Nanobody swaps against a RelE/ParE family toxin

Target, a bacterial type II toxin-antitoxin system RelE/ParE family toxin: MTRPILRPRAEDDLVERTRYYRAEGGSDLGERFFNTAIGALDAIGRMPGAGSPRVGEMCGIDGLRVRRVPDFPCGWFYFVAGDRVDVVRLLDDAQDIAAILADIEQP

Starting nanobody, numbered sequentially along the chain: EVQLVESGGGLVQPGRSLTLSCAASGFISDFIALGWYRQAPGKQRELVAAIFSHGTLYADSVKGRFTISRDNAKNSIYLQMNSLRPEDTALYYCAAHGGGSGKLAYWGQGTQVTVSS

Co-folded model of the target and the binder:
């Protein structure tokens, strides 16, 4: 089993997005988002290779994979580096993904 | 499997402080996030505080009054609760998230905090 390790920016993304959903739909929605996002991370740890390589291929970023957060318009962006999963961002569909990823430090 | 055991709850007067502790039977460093939740009578459970490798998240109602911390060497998580109010009265649960076992979270049995004059 491969343990996901969140970069500080990915932790900030999770915190910021959780606060956003609390503001939009109250503590129930915020907690549901938080738990669903953690569930997606756990799924990445169980099957690191299942995330889509499509965005990484489109952006020229070797090894980048995306696993979506069910029921929410966002996904975890990560690399598999040896026996580790390096989680770089949690980004939503409305963001300029290519521009954001241009500054990502690769493992 | 990981077991979580909370302690430190009790009956206190408003304005006073309590420290909750949560002892884990496994390594807490194995989890993506550790947290404290609470459930007051007649209300839904709510997240009070969460701690990650580098950051923390607090409910707006407790920010500035409560502090979550962890001691990986002791496999323990803490919640320092200052300036307690009657609305903080609840059963407080420790939780560990994202341990890679397929189980979304591990939960303690809870410790009661009652704030009353």
């Amino acid at each position: 089993m491969t343990r996901p390790i969140l970069r500080p920016r990915a932790e900030d993304d999770l915190v910021e997005r959780t606060r956003y959903y609390r503001a939009e739909g109250g503590s129930d929605l915020g907690e549901r988002f938080f738990n669903t996002a953690i569930g997606a991370l756990d799924a990445i740890g169980r099957m690191p290779g299942a995330g889509s390589p499509r965005v990484g291929e489109m952006c020229g970023i070797d090894g980048l994979r995306v696993r979506r957060v069910p029921d929410f318009p966002c996904g975890w962006f990560y690399f598999v580096a040896g026996d580790r999963v390096d989680v770089v961002r949690l980004l939503d569909d409305a963001q300029d993904i290519a521009a954001i990823l241009a500054d990502i430090e690769q493992p | 499997e990981v077991q979580l055991v909370e302690s430190g709850g009790g009956l206190v007067q408003p304005g006073r402080s309590l420290t909750l502790s949560c002892a884990a039977s496994g390594f807490i460093s194995d989890f993506i996030a550790l947290g404290w939740y609470r459930q007051a009578p007649g209300k839904q459970r709510e997240l009070v505080a969460a701690i990650f490798s580098h950051g923390t998240l607090y409910a707006d109602s407790v920010k500035g009054r409560f502090t979550i911390s962890r001691d990986n060497a002791k496999n323990s998580i803490y919640l320092q609760m200052n300036s307690l109010r009657p609305e903080d009265t609840a059963l407080y649960y420790c939780a560990a998230h994202g341990g890679g076992s397929g189980k979304l979270a591990y939960w303690g049995q809870g410790t009661q905090v009652t704030v009353s004059s």

All structures and binding outcomes here came from computation, not measurement.

1. The swap p.Ala33Trp enlarged a CDR1 residue that had only grazed target Phe34 and Ile38. Computed binding was far weaker than for the starting design, which remained the template (the best design so far). No reliable pose emerged, so a lack of room for the indole ring was only a guess.

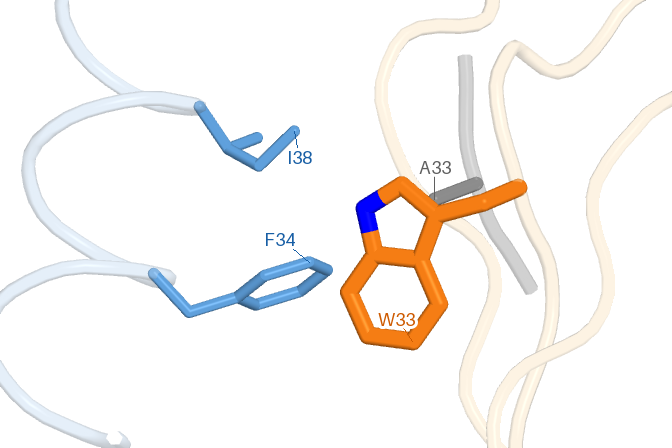
Binder swap p.Ala33Trp, with the old side chain gray, the new one orange, and target Phe34 and Ile38 blue. Only one of the repeated predictions is pictured each time, with dashes for its possible hydrogen bonds; the discussion ignores those that don't recur across predictions.

2. This trial paired p.Phe31Arg and p.Ile32Phe in CDR1, where Phe31 had brushed target Arg3 and Ile32 had rested on target Pro4 and Leu41. The result was a looser predicted binder than the template and was dropped. Arg31 found no lasting partner. Phe32 additionally reached target Leu6 and Ile38, but binder Arg45 lost its salt bridge to target Glu31, suggesting a shifted fit. Neither swap could be blamed alone.

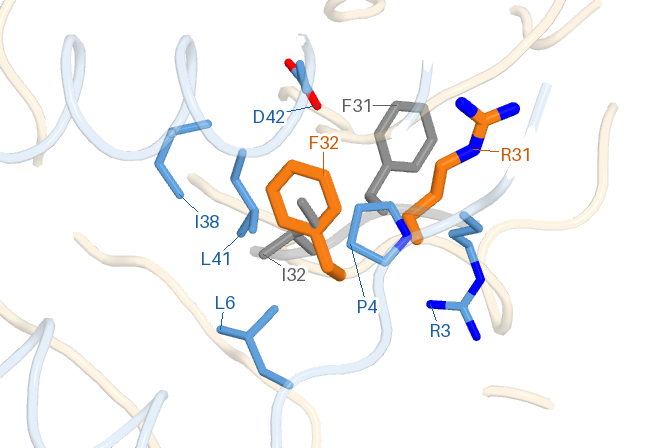
Swaps p.Phe31Arg and p.Ile32Phe with target Arg3, Pro4, Leu6, Ile38 and Leu41.

3. In CDR1, p.Asp30Asn removed the charge from a residue that had formed a salt bridge with target Arg3. The prediction read as a non-event for binding, and the template stayed. Asn30 only skimmed that arginine, so the bridge was probably worth little.

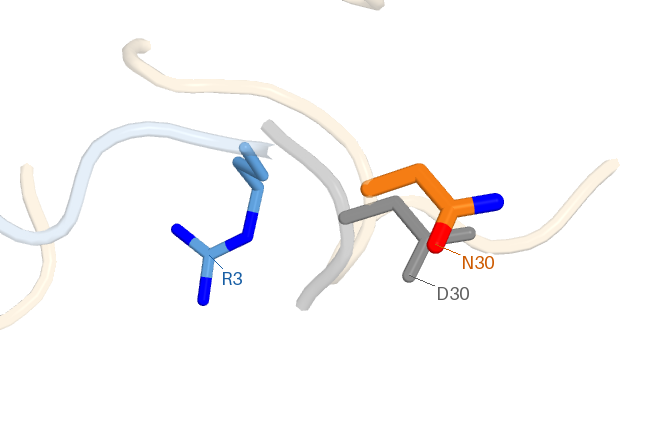
Swap p.Asp30Asn with target Arg3.

4. In CDR2, p.Phe52Met replaced a ring that had lain against target Glu11, Leu14 and Phe34. With it in place, the design was predicted to outbind the template and became the new one. Met52 kept only the Glu11 contact, while binder His97 gained target Ile38. A flexible, unbranched side chain may have let the surrounding surfaces settle together.

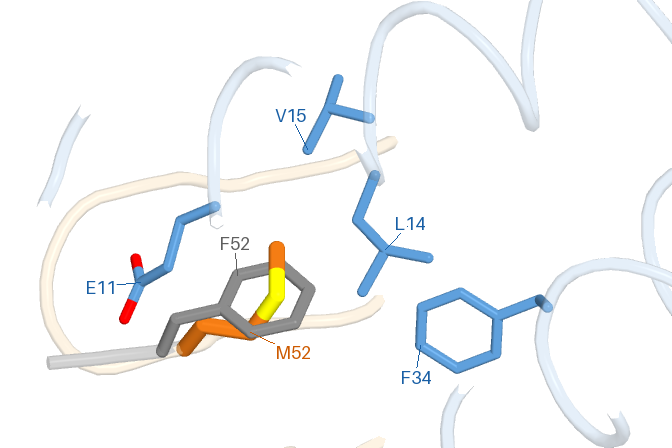
Swap p.Phe52Met with target Glu11, Leu14, Val15 and Phe34.

5. The swap p.Ala33Trp was tried on the Met52 template, where Ala33 sat against target Phe34. Built into this background, it greatly loosened modelled binding and was discarded. The binder again could not be placed with confidence, perhaps because its surrounding residues could not accommodate the ring.

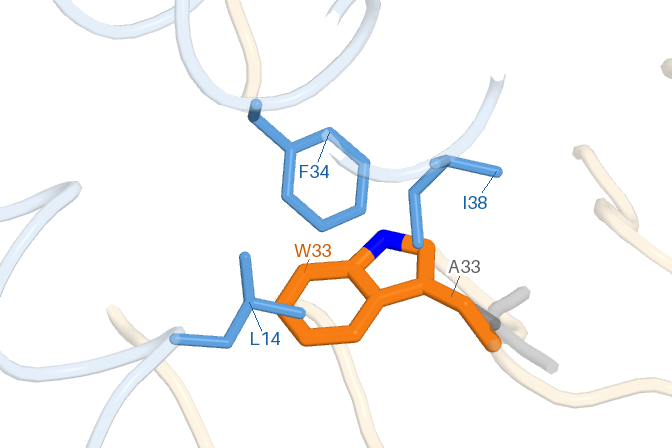
Swap p.Ala33Trp with target Leu14, Phe34 and Ile38.

6. In CDR2, p.Leu57Thr shortened a side chain that had covered target Thr18, Arg19 and Phe34. The direction of predicted binding was sharply downward, and the template stood. Thr57 touched only target Val15, apparently giving up leucine's hydrophobic reach with little in return.

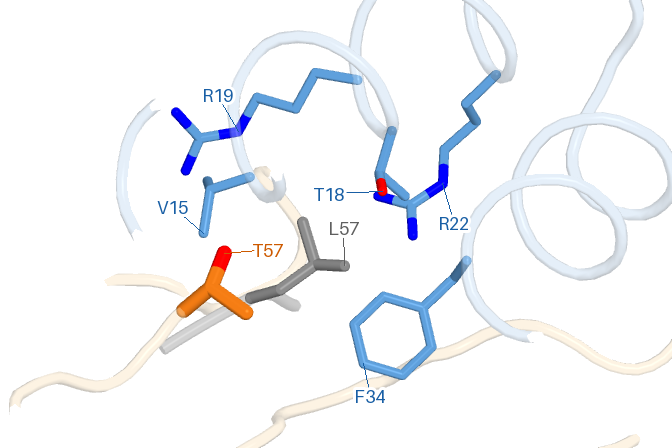
Swap p.Leu57Thr with target Val15, Thr18, Arg19, Arg22 and Phe34.

7. The swap p.Asp30Arg reversed the charge of a CDR1 residue that, in this template, only grazed target Arg3. Computed binding was essentially unaltered, and Asp30 was retained. Arg30 made equally faint contact, probably too peripheral for charge to matter.

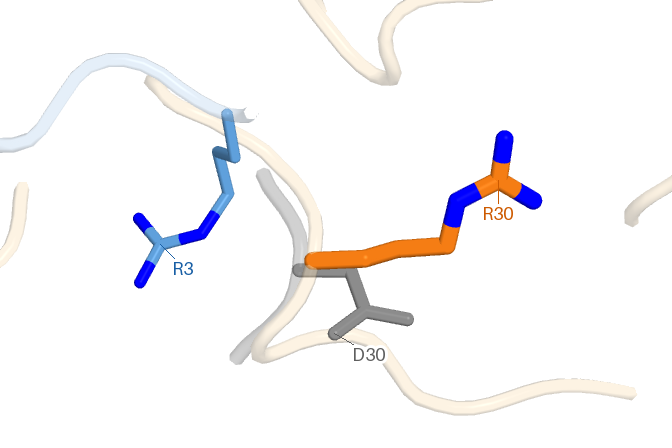
Swap p.Asp30Arg with target Arg3.

8. In CDR2, p.Ala50Met lengthened a residue that had rested on target Phe34. The resulting design was modelled as a looser binder than the template and was set aside. Met50 still met Phe34, but binder Tyr37, His97 and Gly100 lost contacts with target Glu31, Ile38 and Asp42, respectively. The added bulk may have propped the binder away from that helix.

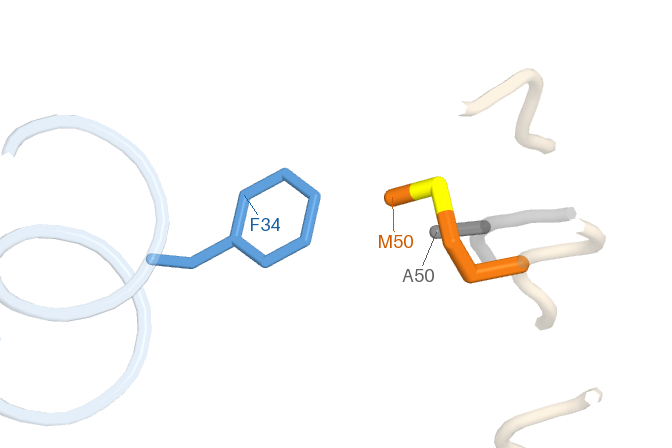
Swap p.Ala50Met with target Phe34.

9. This trial combined p.Ala33Trp in CDR1 with p.Leu57Asp in CDR2. Both old residues had touched target Phe34, and Leu57 also target Thr18 and Arg19. The pair was a predicted gain for binding and entered the template. Trp33 spread across target Leu14, Val15 and Phe34, while Asp57 met Val15 and formed a salt bridge with Arg19. Since Trp33 alone had fared badly on the same template, it depended on the second swap. Plausibly, removing leucine made room for the ring while aspartate supplied a complementary charge.

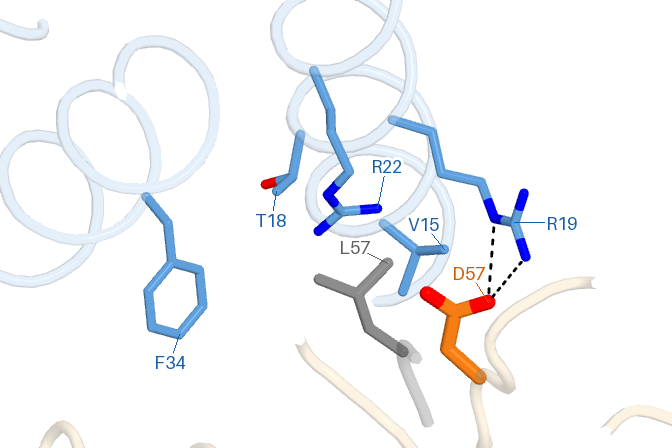
Swap p.Leu57Asp with target Val15, Thr18, Arg19, Arg22 and Phe34.

10. In CDR3, p.His97Tyr changed a ring that had contacted target Phe34 and Ile38. With tyrosine in place, the design was expected to outbind the template, and the swap was carried forward. Tyr97 lay against Phe34 alone, so the contacts did not explain the gain. Its larger ring may have suited that aromatic neighbour better.

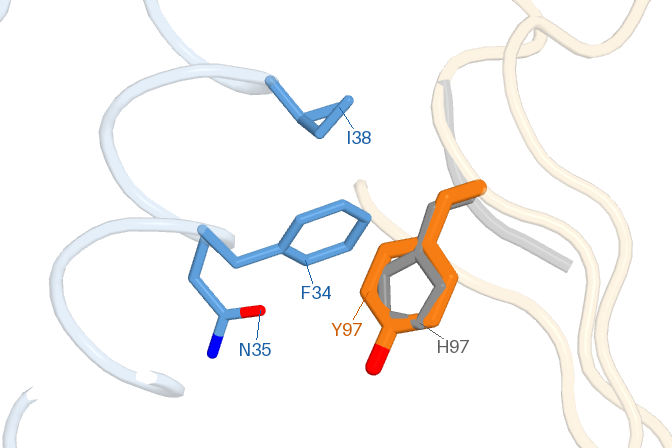
Swap p.His97Tyr with target Phe34, Asn35 and Ile38.

11. In CDR1, p.Ser29Tyr enlarged a residue that had brushed target Arg3. Introduced into the template, it severely loosened predicted binding and was not kept. Tyr29 had no stable target contact. The contacts left the loss unexplained, although a disturbed loop shape was possible.

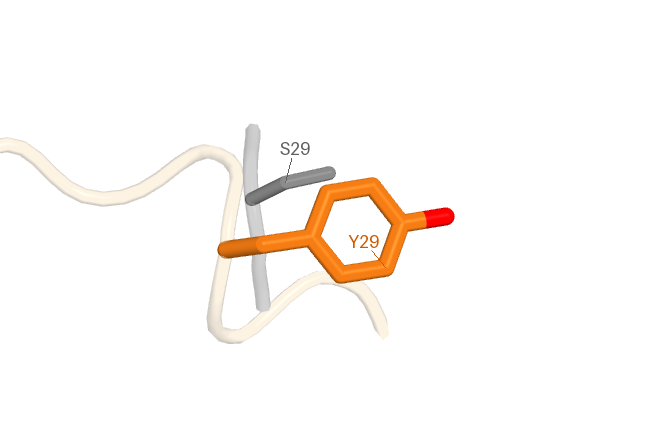
Swap p.Ser29Tyr, with no target residue near enough to draw.

12. This trial joined p.Asp30Arg in CDR1 with p.Met52Leu in CDR2. Asp30 had skimmed target Arg3, and Met52 had leaned on target Glu11. Modelled binding moved downward, leaving the template unchanged. Arg30 held no steady contact, and Leu52 still met Glu11. Because Arg30 had been neutral on an earlier template, the branched leucine was the likelier cause, though it was not tested alone.

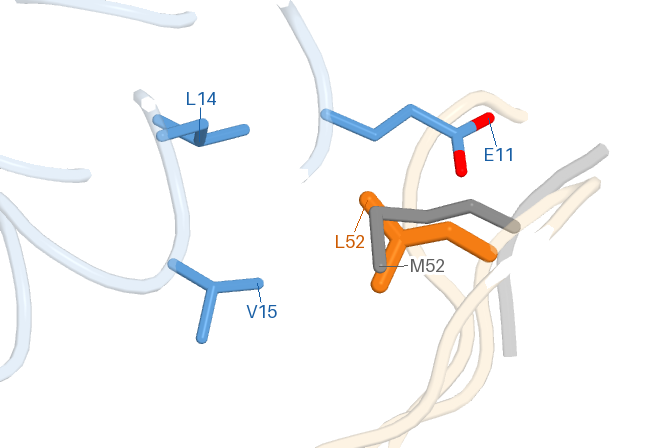
Swap p.Met52Leu with target Glu11, Leu14 and Val15.

13. Two CDR2 swaps came together, p.Gly55Arg and p.Asp57Gly. Gly55 had made a backbone hydrogen bond with target Glu11, and Asp57 had engaged target Val15 and Arg19. Computed binding was much weaker, and both swaps were dropped. Arg55 gained a salt bridge to target Asp12 but sat near the like-charged Arg19. Gly57 made no lasting contact, and binder Trp33 lost target Leu14. Repulsion and the missing Asp57 bridge could both have contributed.

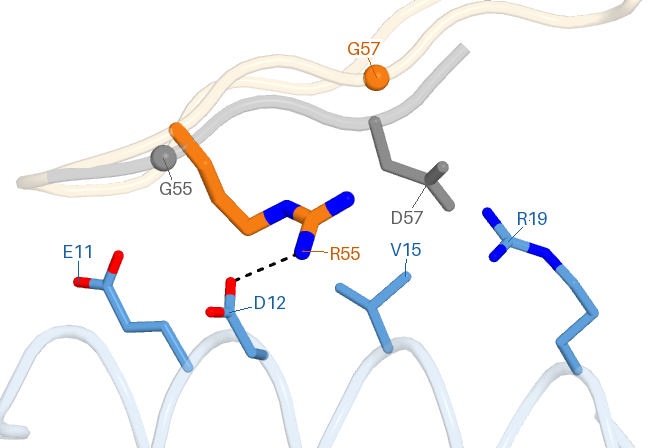
Swaps p.Gly55Arg and p.Asp57Gly with target Glu11, Asp12, Val15 and Arg19.

14. In CDR3, p.Tyr97Val replaced the ring lying against target Phe34 with a short, branched side chain. The result was a far looser predicted binder than the template, so Tyr97 stayed. No dependable pose was obtained. Valine presumably lacked the reach and flat face offered by histidine and tyrosine.

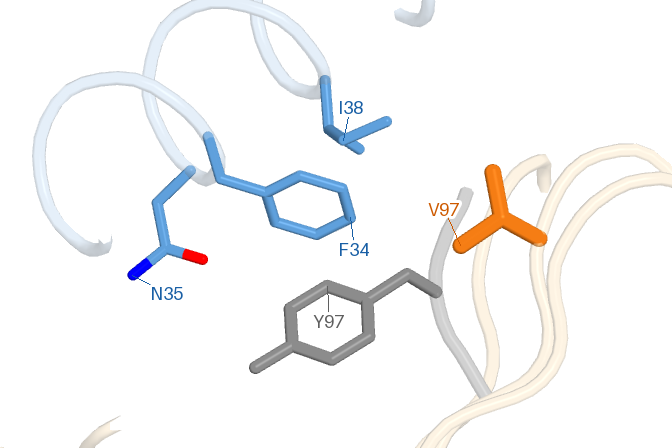
Swap p.Tyr97Val with target Phe34, Asn35 and Ile38.

15. The swap p.Trp33Ala restored the original CDR1 residue where tryptophan had spanned target Leu14, Val15 and Phe34. It amounted to a large loss for predicted binding, and Trp33 was retained. Ala33 hardly reached Phe34, probably leaving the hydrophobic patch uncovered. With trials 5 and 9, this suggested that binder Trp33 and Asp57 worked as a pair.

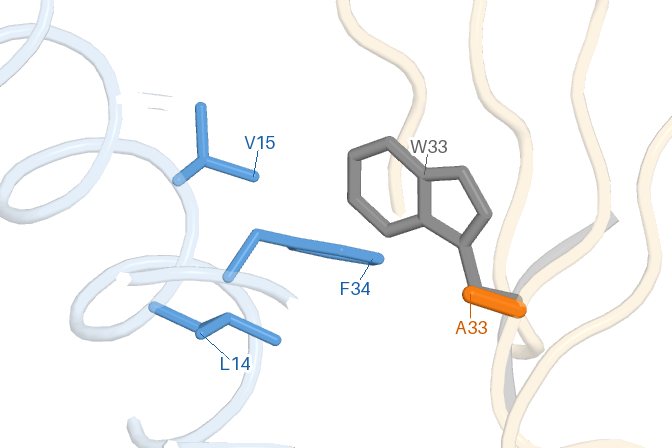
Swap p.Trp33Ala with target Leu14, Val15 and Phe34.

16. This trial combined p.His54Leu in CDR2 with p.Gly100Trp in CDR3. His54 had rested on target Pro8 and Glu11, hydrogen bonding to the latter through both backbone and side chain, while Gly100 had grazed target Asp42. With both in place, the design was predicted to fall far short of the template and was discarded. No reliable pose emerged. Losing histidine's hydrogen bond or crowding a glycine site could each have been responsible.

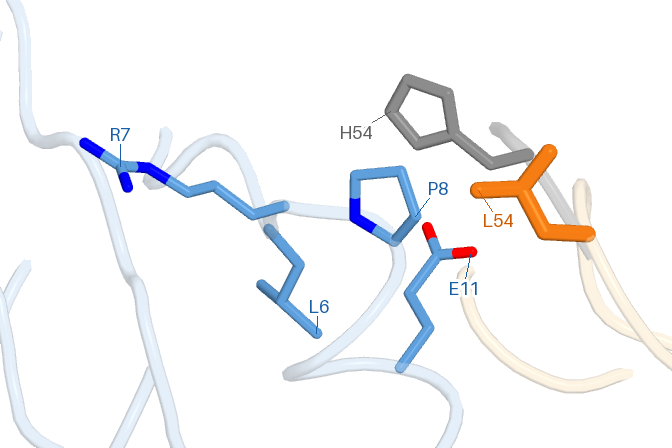
Swap p.His54Leu with target Leu6, Arg7, Pro8 and Glu11.

17. In CDR1, p.Asp30Tyr put a ring where aspartate had lightly touched target Arg3. Engineered into the template, it roughly preserved computed binding and was not adopted. Tyr30 touched Arg3 just as lightly, consistent with a tolerant position at the rim.

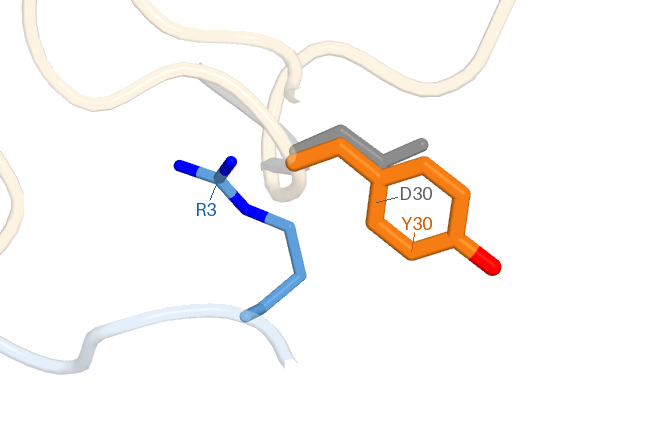
Swap p.Asp30Tyr with target Arg3.

The best design came from trial 10 and carried p.Ala33Trp, p.Phe52Met, p.Leu57Asp and p.His97Tyr. It had a confidently modelled interface and was predicted to bind far better than the start.

Final sequence: EVQLVESGGGLVQPGRSLTLSCAASGFISDFIWLGWYRQAPGKQRELVAAIMSHGTDYADSVKGRFTISRDNAKNSIYLQMNSLRPEDTALYYCAAYGGGSGKLAYWGQGTQVTVSS

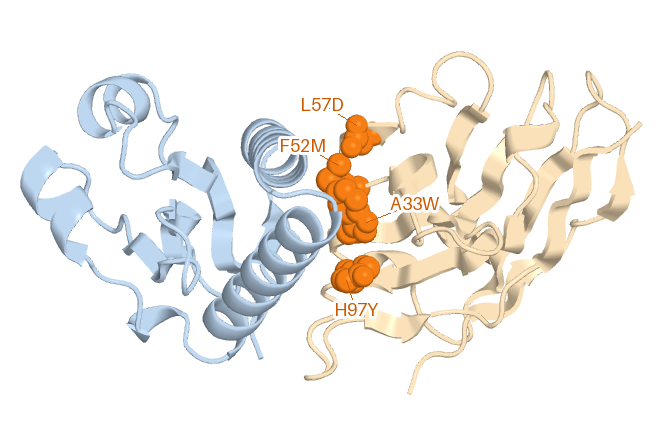
The final complex, with the target pale blue, the binder pale orange, and side chains differing from the start as orange spheres.

The predictions favored a large aromatic at binder position 33, covering target Leu14, Val15 and Phe34, together with a short acidic residue at binder position 57, facing target Arg19. They also preferred a flexible methionine at binder position 52, against target Glu11, and tyrosine at binder position 97, against target Phe34. Around these, binder residues 53 to 55 hydrogen bonded to target Glu11, binder Arg45 paired with target Glu31, and the binder's hydrophobic Ile32 and Leu104 between them covered target Leu6, Leu41 and Ile38.

Binder position 30 tolerated every single swap tried. On the binder, the predictions argued against Trp33 alongside Leu57, threonine at 57, added bulk at 29 or 50, and removing the final design's rings at 33 or 97. The paired swaps tried at 31 and 32, 30 and 52, 55 and 57, and 54 and 100 were also disfavored, with the blame within each pair unresolved.